Target: a bacterial DUF3461 family protein, possibly a single domain of it.

Target sequence: MYETLNELGVSDLDQIERYTLRQEGDEDILKIYFKRKKGELFPHSMKFRHGRSKKMVQVDSGTHKYKEVSEISPTMLKLTQELDQLVHHEENVADFKKRILSDIDHLEKVMKRKLDQLRNDIETLE

Starting nanobody, numbered sequentially along its chain: QVQLVESGGGLVQPRGSLRLSCAASGFSVRLFNMSWYRQAPGKEREMVSTIRSGDGKINYSDSVKGRFTISRDNAKNTVYLHMNSLKPEDTAVYYCNADYGYFQPWGQGTQVTVSS

In silico complex, binder last:
């Protein structure tokens, strides 16, 4: 079913939380985010770079001028189709901001817990 | 689980040829930027050639351009480096590498020795 994701070596499909896709020059960058494991400070992610397909498009029919343009590759399209079946693509800045703020809150709680533990450990030595 | 295994190295006379293989498991080579690097004793690891996923764009270092050819066989899940017109300065351990997200798998390497 998820042939292209398996070809990437992604084995924990049920742990995929979200993904992002963006263009950088003549490449597409796919980033897959996995659910945070207990005790982790950050969710881990995988980043894949993939060359875009190139197409010659006529800019001026009267002068036989062409311009090279790039488009998403069929492989990357298939990857996003498979990912869309598992999770929602992150679509807007507000949702992204909420996710980042949630990650910050979690980090603060984990760090506070660790610091309190260390302070308590020191006091028991006295 | 993700593994790269280089092979095909050996001792060769100057101007000779060798074909290196990089067999991948746990992922498909067609989906990743694949590279060959080499490291001579006492020197830093240097890029030799790359082949990009998607469009298959190929780059070579200036020192090997015109002599080495990188290729990819998706059916065998293998990347090759065909080395021609070998020189003593090509003597090194050759490594295959994949641009695999947060983890950059390297193989064990294969020794190429060009007699002087």
């Amino acid at each position: 079913m998820y042939e292209t994701l398996n070809e990437l070596g992604v084995s924990d499909l049920d742990q995929i939380e979200r993904y992002t896709l963006r263009q950088e020059g003549d490449e597409d960058i796919l980033k897959i985010y996995f659910k945070r494991k207990k005790g982790e400070l950050f969710p881990h992610s995988m980043k894949f770079r993939h060359g875009r397909s190139k197409k010659m498009v006529q800019v001026d029919s009267g002068t036989h001028k062409y311009k090279e343009v790039s488009e998403i590759s069929p492989t990357m399209l298939k990857l996003t189709q498979e990912l869309d079946q598992l999770v929602h693509h992150e679509e807007n800045v507000a949702d992204f901001k909420k996710r980042i703020l949630s990650d910050i809150d979690h980090l603060e709680k984990v760090m506070k817990r660790k610091l309190d533990q260390l302070r308590n450990d020191i006091e028991t030595l006295e | 689980q993700v593994q790269l295994v280089e092979s095909g190295g050996g001792l060769v006379q100057p101007r000779g040829s060798l074909r290196l293989s990089c067999a991948a498991s746990g992922f498909s080579v067609r989906l990743f930027n694949m590279s060959w690097y080499r490291q001579a004793p006492g020197k830093e690891r240097e890029m030799v050639s790359t082949i990009r996923s998607g469009d298959g764009k190929i780059n070579y270092s200036d020192s090997v351009k015109g002599r080495f050819t990188i290729s990819r066989d998706n059916a065998k899940n293998t990347v090759y480096l065909h080395m021609n017109s070998l020189k003593p300065e090509d003597t090194a351990v050759y490594y295959c590498n994949a641009d695999y997200g947060y983890f950059q798998p390297w193989g064990q390497g294969t020794q190429v020795t060009v007699s002087s």

Nothing here was measured: all structures and effects on binding are a model's predictions.

## Trial 1

Q: In the binder's CDR2, Arg52 forms a salt bridge with target Asp26 and rests against Glu27 and Gly51. Binder Ser53 hydrogen-bonds to target Arg49, His50 and Gly51. How do R52K and S53P fare together?

A: The calculation disfavors the pair and finds no reliable pose, so the start remains the working design. Lysine keeps the charge but lacks arginine's broad, flat tip, which may matter, though the two substitutions cannot be separated here.

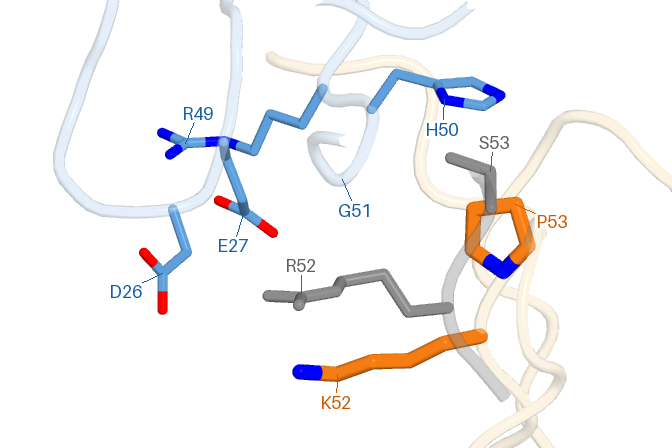
R52K and S53P near target Asp26, Glu27 and Arg49 to Gly51, with old side chains gray, new ones orange and target residues blue. Here and below, any dashes link polar atoms that lie close in one sampled model; only those that persist from model to model count as bonds in the text.

## Trial 2

Q: Binder Ser53 lies against target His50, while Tyr102 in CDR3 covers target His44 and Ser45. What follows from S53K with Y102H?

A: This variant is disfavored and set aside, with its placement uncertain. A long, positive lysine may fit poorly near target Arg49, but the histidine could also be responsible.

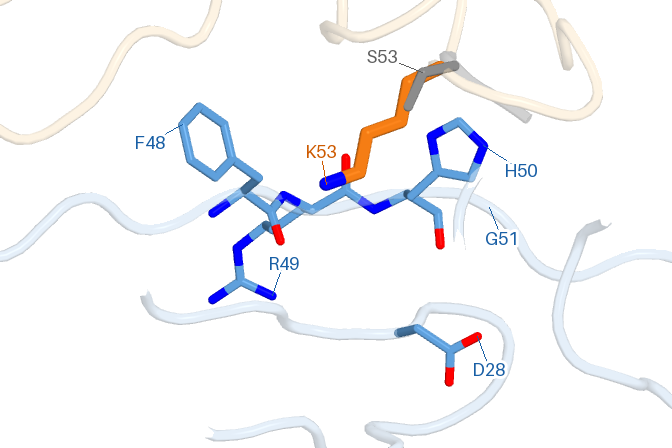
S53K overlaid on the earlier pose, with target Asp28 and Phe48 to Gly51.

## Trial 3

Q: The binder's Ser53 hydroxyl bonds to the target's Arg49 to His50 stretch, and its Tyr102 ring meets His44 and Ser45. What about S53P with Y102N?

A: The calculation favors this pair, and both enter the working design. Pro53 lacks the hydroxyl but keeps the packing on His50 and the backbone bond to Gly51, while Asn102 only grazes Ser45. Binder Leu31 and Asp55 gain backbone hydrogen bonds to target His50 and Gly51, respectively. Proline may stiffen CDR2 in a useful shape, although neither substitution can claim the credit alone. Its acceptance here casts suspicion on R52K in trial 1.

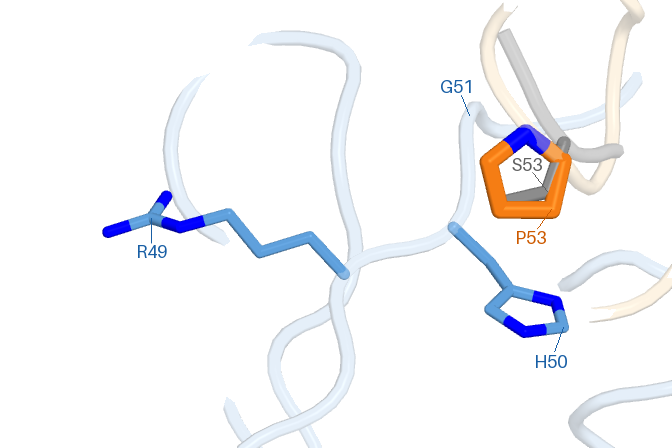
S53P beside target Arg49, His50 and Gly51.

## Trial 4

Q: In the binder's CDR1, Gly26 just brushes target Gly9, and Phe27 lightly touches Glu7 and Leu8. What do G26V and F27Y do?

A: Together they are favored and carried forward. Val26 makes no lasting target contact, but Tyr27 settles against Gly9, and binder Gly101 regains a backbone bond to target Lys47 seen in the starting design. Glycine's exposed backbone may offer the ring a resting place, though valine could also help by shaping the loop.

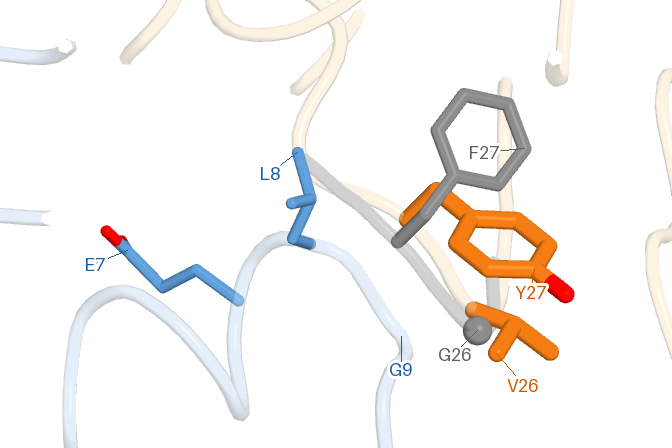
F27Y and G26V near target Glu7, Leu8 and Gly9.

## Trial 5

Q: Binder Arg52 now forms salt bridges with both Asp26 and Glu27 of the target. What is the effect of R52Q?

A: It is strongly disfavored, yields no dependable pose and is dropped. Neutral glutamine cannot form either salt bridge. Since the lysine variant also lost ground, the acidic pair probably suits arginine's reach and multiple hydrogen-bond donors as well as its charge.

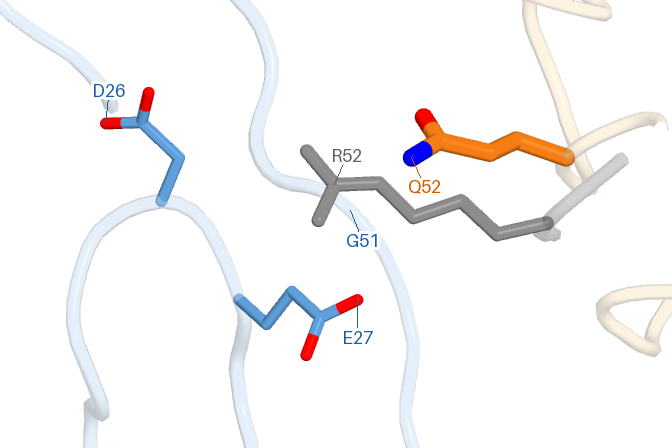
R52Q with target Asp26, Glu27 and Gly51.

## Trial 6

Q: Binder Phe32 in CDR1 nestles against target Leu8 and Phe48, and Lys57 in CDR2 pairs with target Asp26. How does F32W with K57R compare?

A: The calculation weighs heavily against it and cannot place the binder with confidence, so neither substitution is kept. Tryptophan may be too bulky for this hydrophobic patch, but a penalty from Arg57 cannot be excluded.

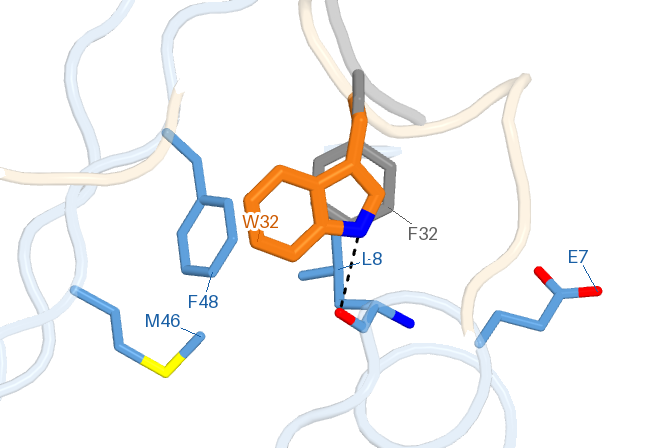
F32W among target Glu7, Leu8, Met46 and Phe48.

## Trial 7

Q: Binder Ser28 in CDR1 makes only faint contact with Glu7, on a target helix. What happens with S28N?

A: The substitution is sharply disfavored and discarded, with no clear pose. So light a contact hardly explains the result, though the position may need a very small side chain.

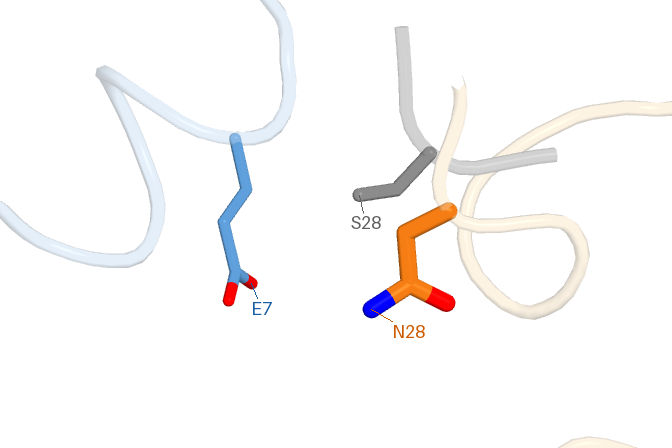
S28N next to target Glu7.

## Trial 8

Q: Binder Tyr27 rests on target Gly9, while Asp55 lies against target Gly51 and bonds to it backbone to backbone. How do Y27M and D55E fare?

A: They are strongly disfavored, and the working design stands. No pose is trustworthy. Methionine gives up the flat ring and glutamate lengthens a side chain close to the target, and either could be costly.

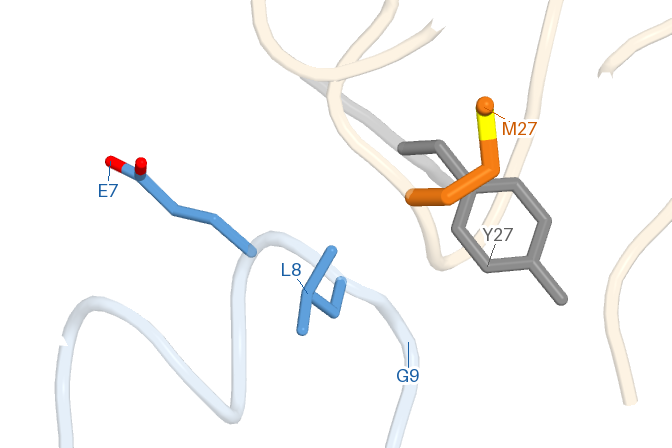
Y27M near target Glu7, Leu8 and Gly9.

## Trial 9

Q: Binder Phe32 sets its ring against target Leu8 and Phe48. What does F32I do?

A: Isoleucine is favored by the calculation and joins the working design. It touches the same two residues. Elsewhere, binder Ser28 gains a hydrogen bond to target Glu7 and Tyr100 gains packing on Gly9, while binder Arg30 loses a hydrogen bond to target Thr75. A compact, branched hydrophobe may let the neighboring loops sit closer, consistent with the tryptophan variant's poor showing.

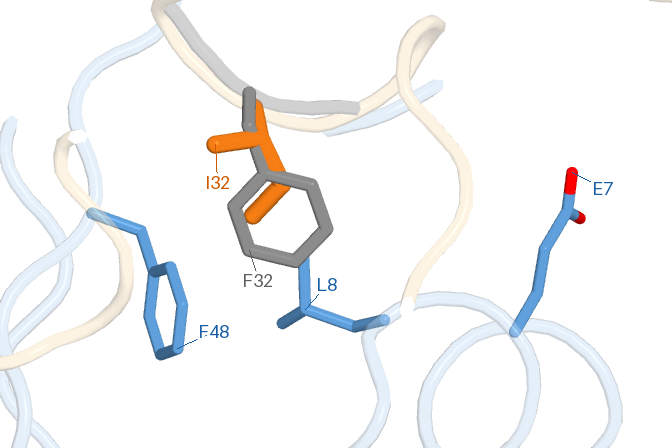
F32I with target Glu7, Leu8 and Phe48.

## Trial 10

Q: Binder Leu31 in CDR1 contacts target Glu7, Leu8 and Thr75 and has a backbone hydrogen bond to His50. Binder Asn102 now bonds to the backbone of target Ser45. What comes of L31P with N102K?

A: The pair is heavily disfavored, lacks a convincing pose and is not retained. Proline would shrink a well-connected side chain and constrain the loop, while lysine would replace a short amide with a long cation near target Lys47. Either might explain the decline.

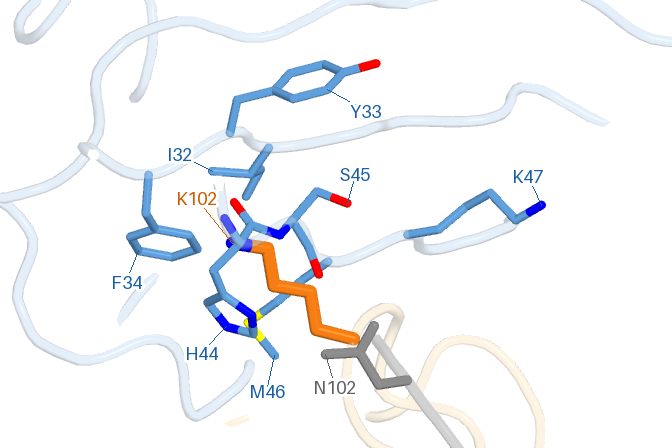
N102K overlaid on the earlier pose, with target Ile32 to Phe34 and His44 to Lys47.

## Trial 11

Q: Binder Ser28 now nestles against target Glu7, hydrogen-bonding through both backbone and side chain. How does S28D fare?

A: The calculation strongly disfavors it and offers no firm pose, so serine stays. Aspartate could repel Glu7, but neutral asparagine also did badly, which suggests that size or local loop shape matters too.

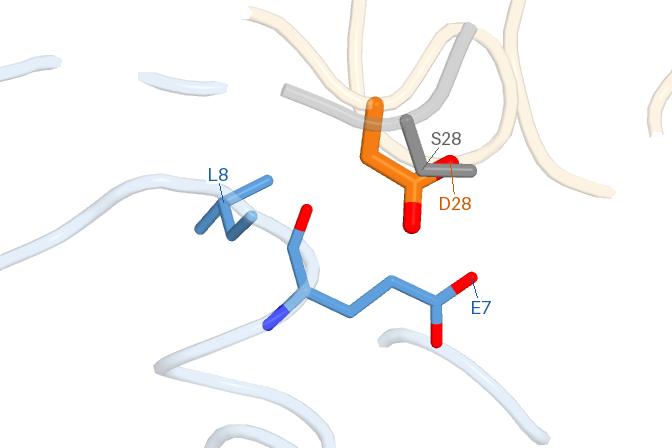
S28D overlaid on the earlier pose, with target Glu7 and Leu8.

## Trial 12

Q: Binder Asp55 contacts target Gly51 and sits near the like-charged Asp26. What is the result of D55Y?

A: It is disfavored by a wide margin and left behind, with the pose unresolved. Removing the charge clash is evidently not enough. As with the glutamate variant, a larger side chain may disturb the CDR2 turn against Gly51.

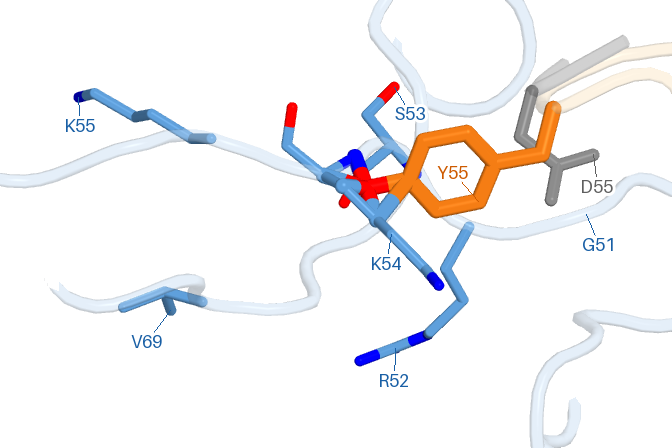
D55Y beside target Gly51 to Lys55 and Val69.

## Trial 13

Q: Binder Tyr100 in CDR3 lies on target Gly9, Met46 and Phe48 and hydrogen-bonds to the Gly9 backbone. What does Y100W bring?

A: The calculation favors tryptophan, which is carried forward. Trp100 packs against the same three residues, and its hydrogen bond goes to the Leu8 backbone instead. The larger ring probably covers this hydrophobic surface more fully while still supplying a donor.

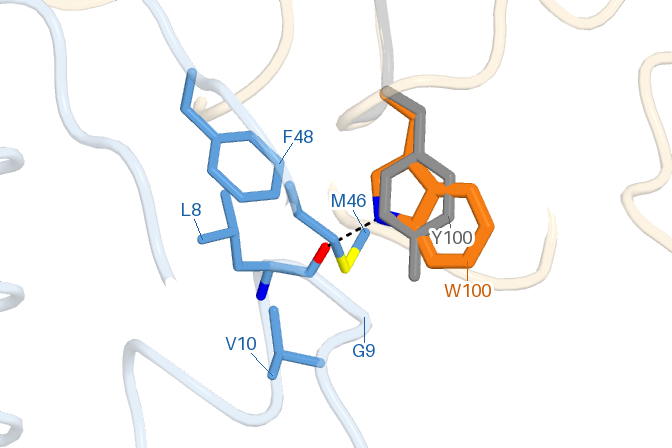
Y100W among target Leu8, Gly9, Val10, Met46 and Phe48.

## Trial 14

Q: Binder Ile32 now rests on target Phe48, and Asp55 on target Gly51. How do I32L and D55L perform?

A: This combination is strongly disfavored and is not adopted, and no reliable pose emerges. Every variant replacing Asp55 has lost ground, making D55L a plausible cause, though leucine's different branching at position 32 may contribute.

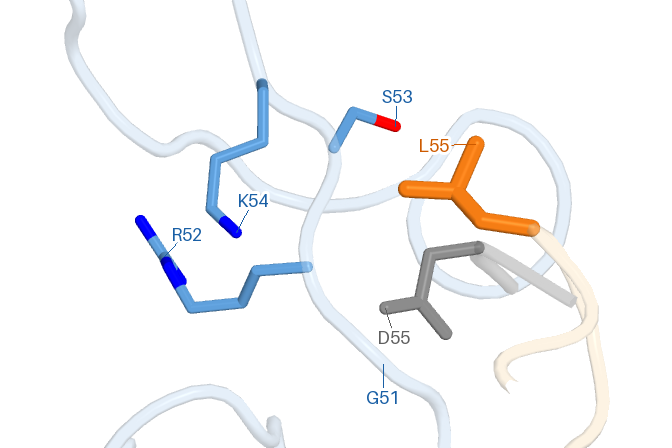
D55L overlaid on the earlier pose, with target Gly51 to Lys54.

## Trial 15

Q: Binder Tyr27 now only skims target Glu7, Leu8 and Gly9. What happens when Y27F removes its hydroxyl?

A: The reversal is strongly disfavored, so tyrosine remains. Phe27 makes the same faint contacts, but binder Trp100 loses its packing on target Phe48. The hydroxyl may help position the loops indirectly, although its own contacts do not show how.

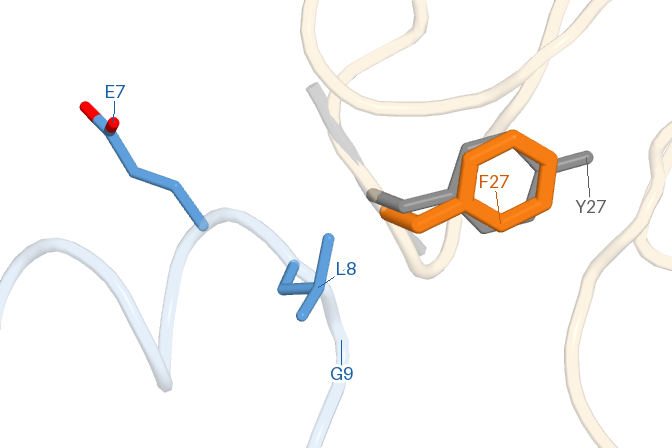
Y27F near target Glu7, Leu8 and Gly9.

## What the predictions favor

The best design comes from trial 13 and carries G26V, F27Y, F32I, S53P, Y100W and Y102N. The calculation favors it far above the start, with moderate confidence in its interface.

Final sequence: QVQLVESGGGLVQPRGSLRLSCAASVYSVRLINMSWYRQAPGKEREMVSTIRPGDGKINYSDSVKGRFTISRDNAKNTVYLHMNSLKPEDTAVYYCNADWGNFQPWGQGTQVTVSS

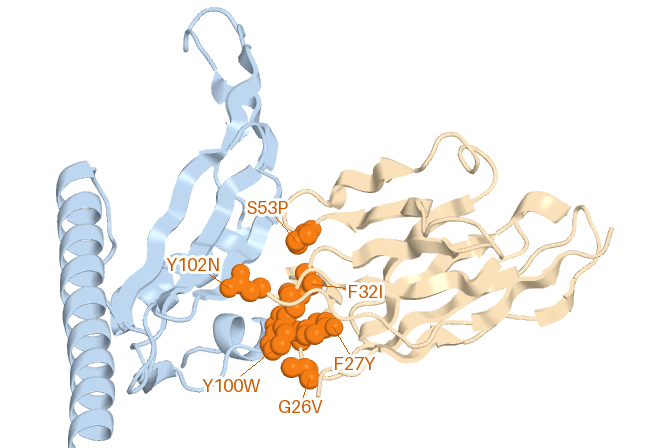
The final complex, with the target pale blue, the binder pale orange and side chains that differ from the start as orange spheres.

The predictions favor hydrophobic cover for target Leu8, Met46 and Phe48, supplied by binder Leu31, a compact Ile32 and a broad, hydrogen-bonding Trp100. Target Glu7 suits a small serine at binder position 28 and forms a salt bridge with Arg30, with Tyr27 preferred nearby. The acidic Asp26 and Glu27 call for binder Arg52, joined at Asp26 by Lys57. Along the target strand from Ser45 to Gly51, binder Asn102, Gly101, Leu31 and Pro53 provide hydrogen bonds, largely involving backbone atoms.

The predictions argue against replacing binder Arg52, putting asparagine or aspartate at 28, removing the Tyr27 hydroxyl or enlarging Asp55. Tryptophan at 32, proline at 31 and lysine at 53 or 102 also warrant caution, though each was tried only alongside another substitution.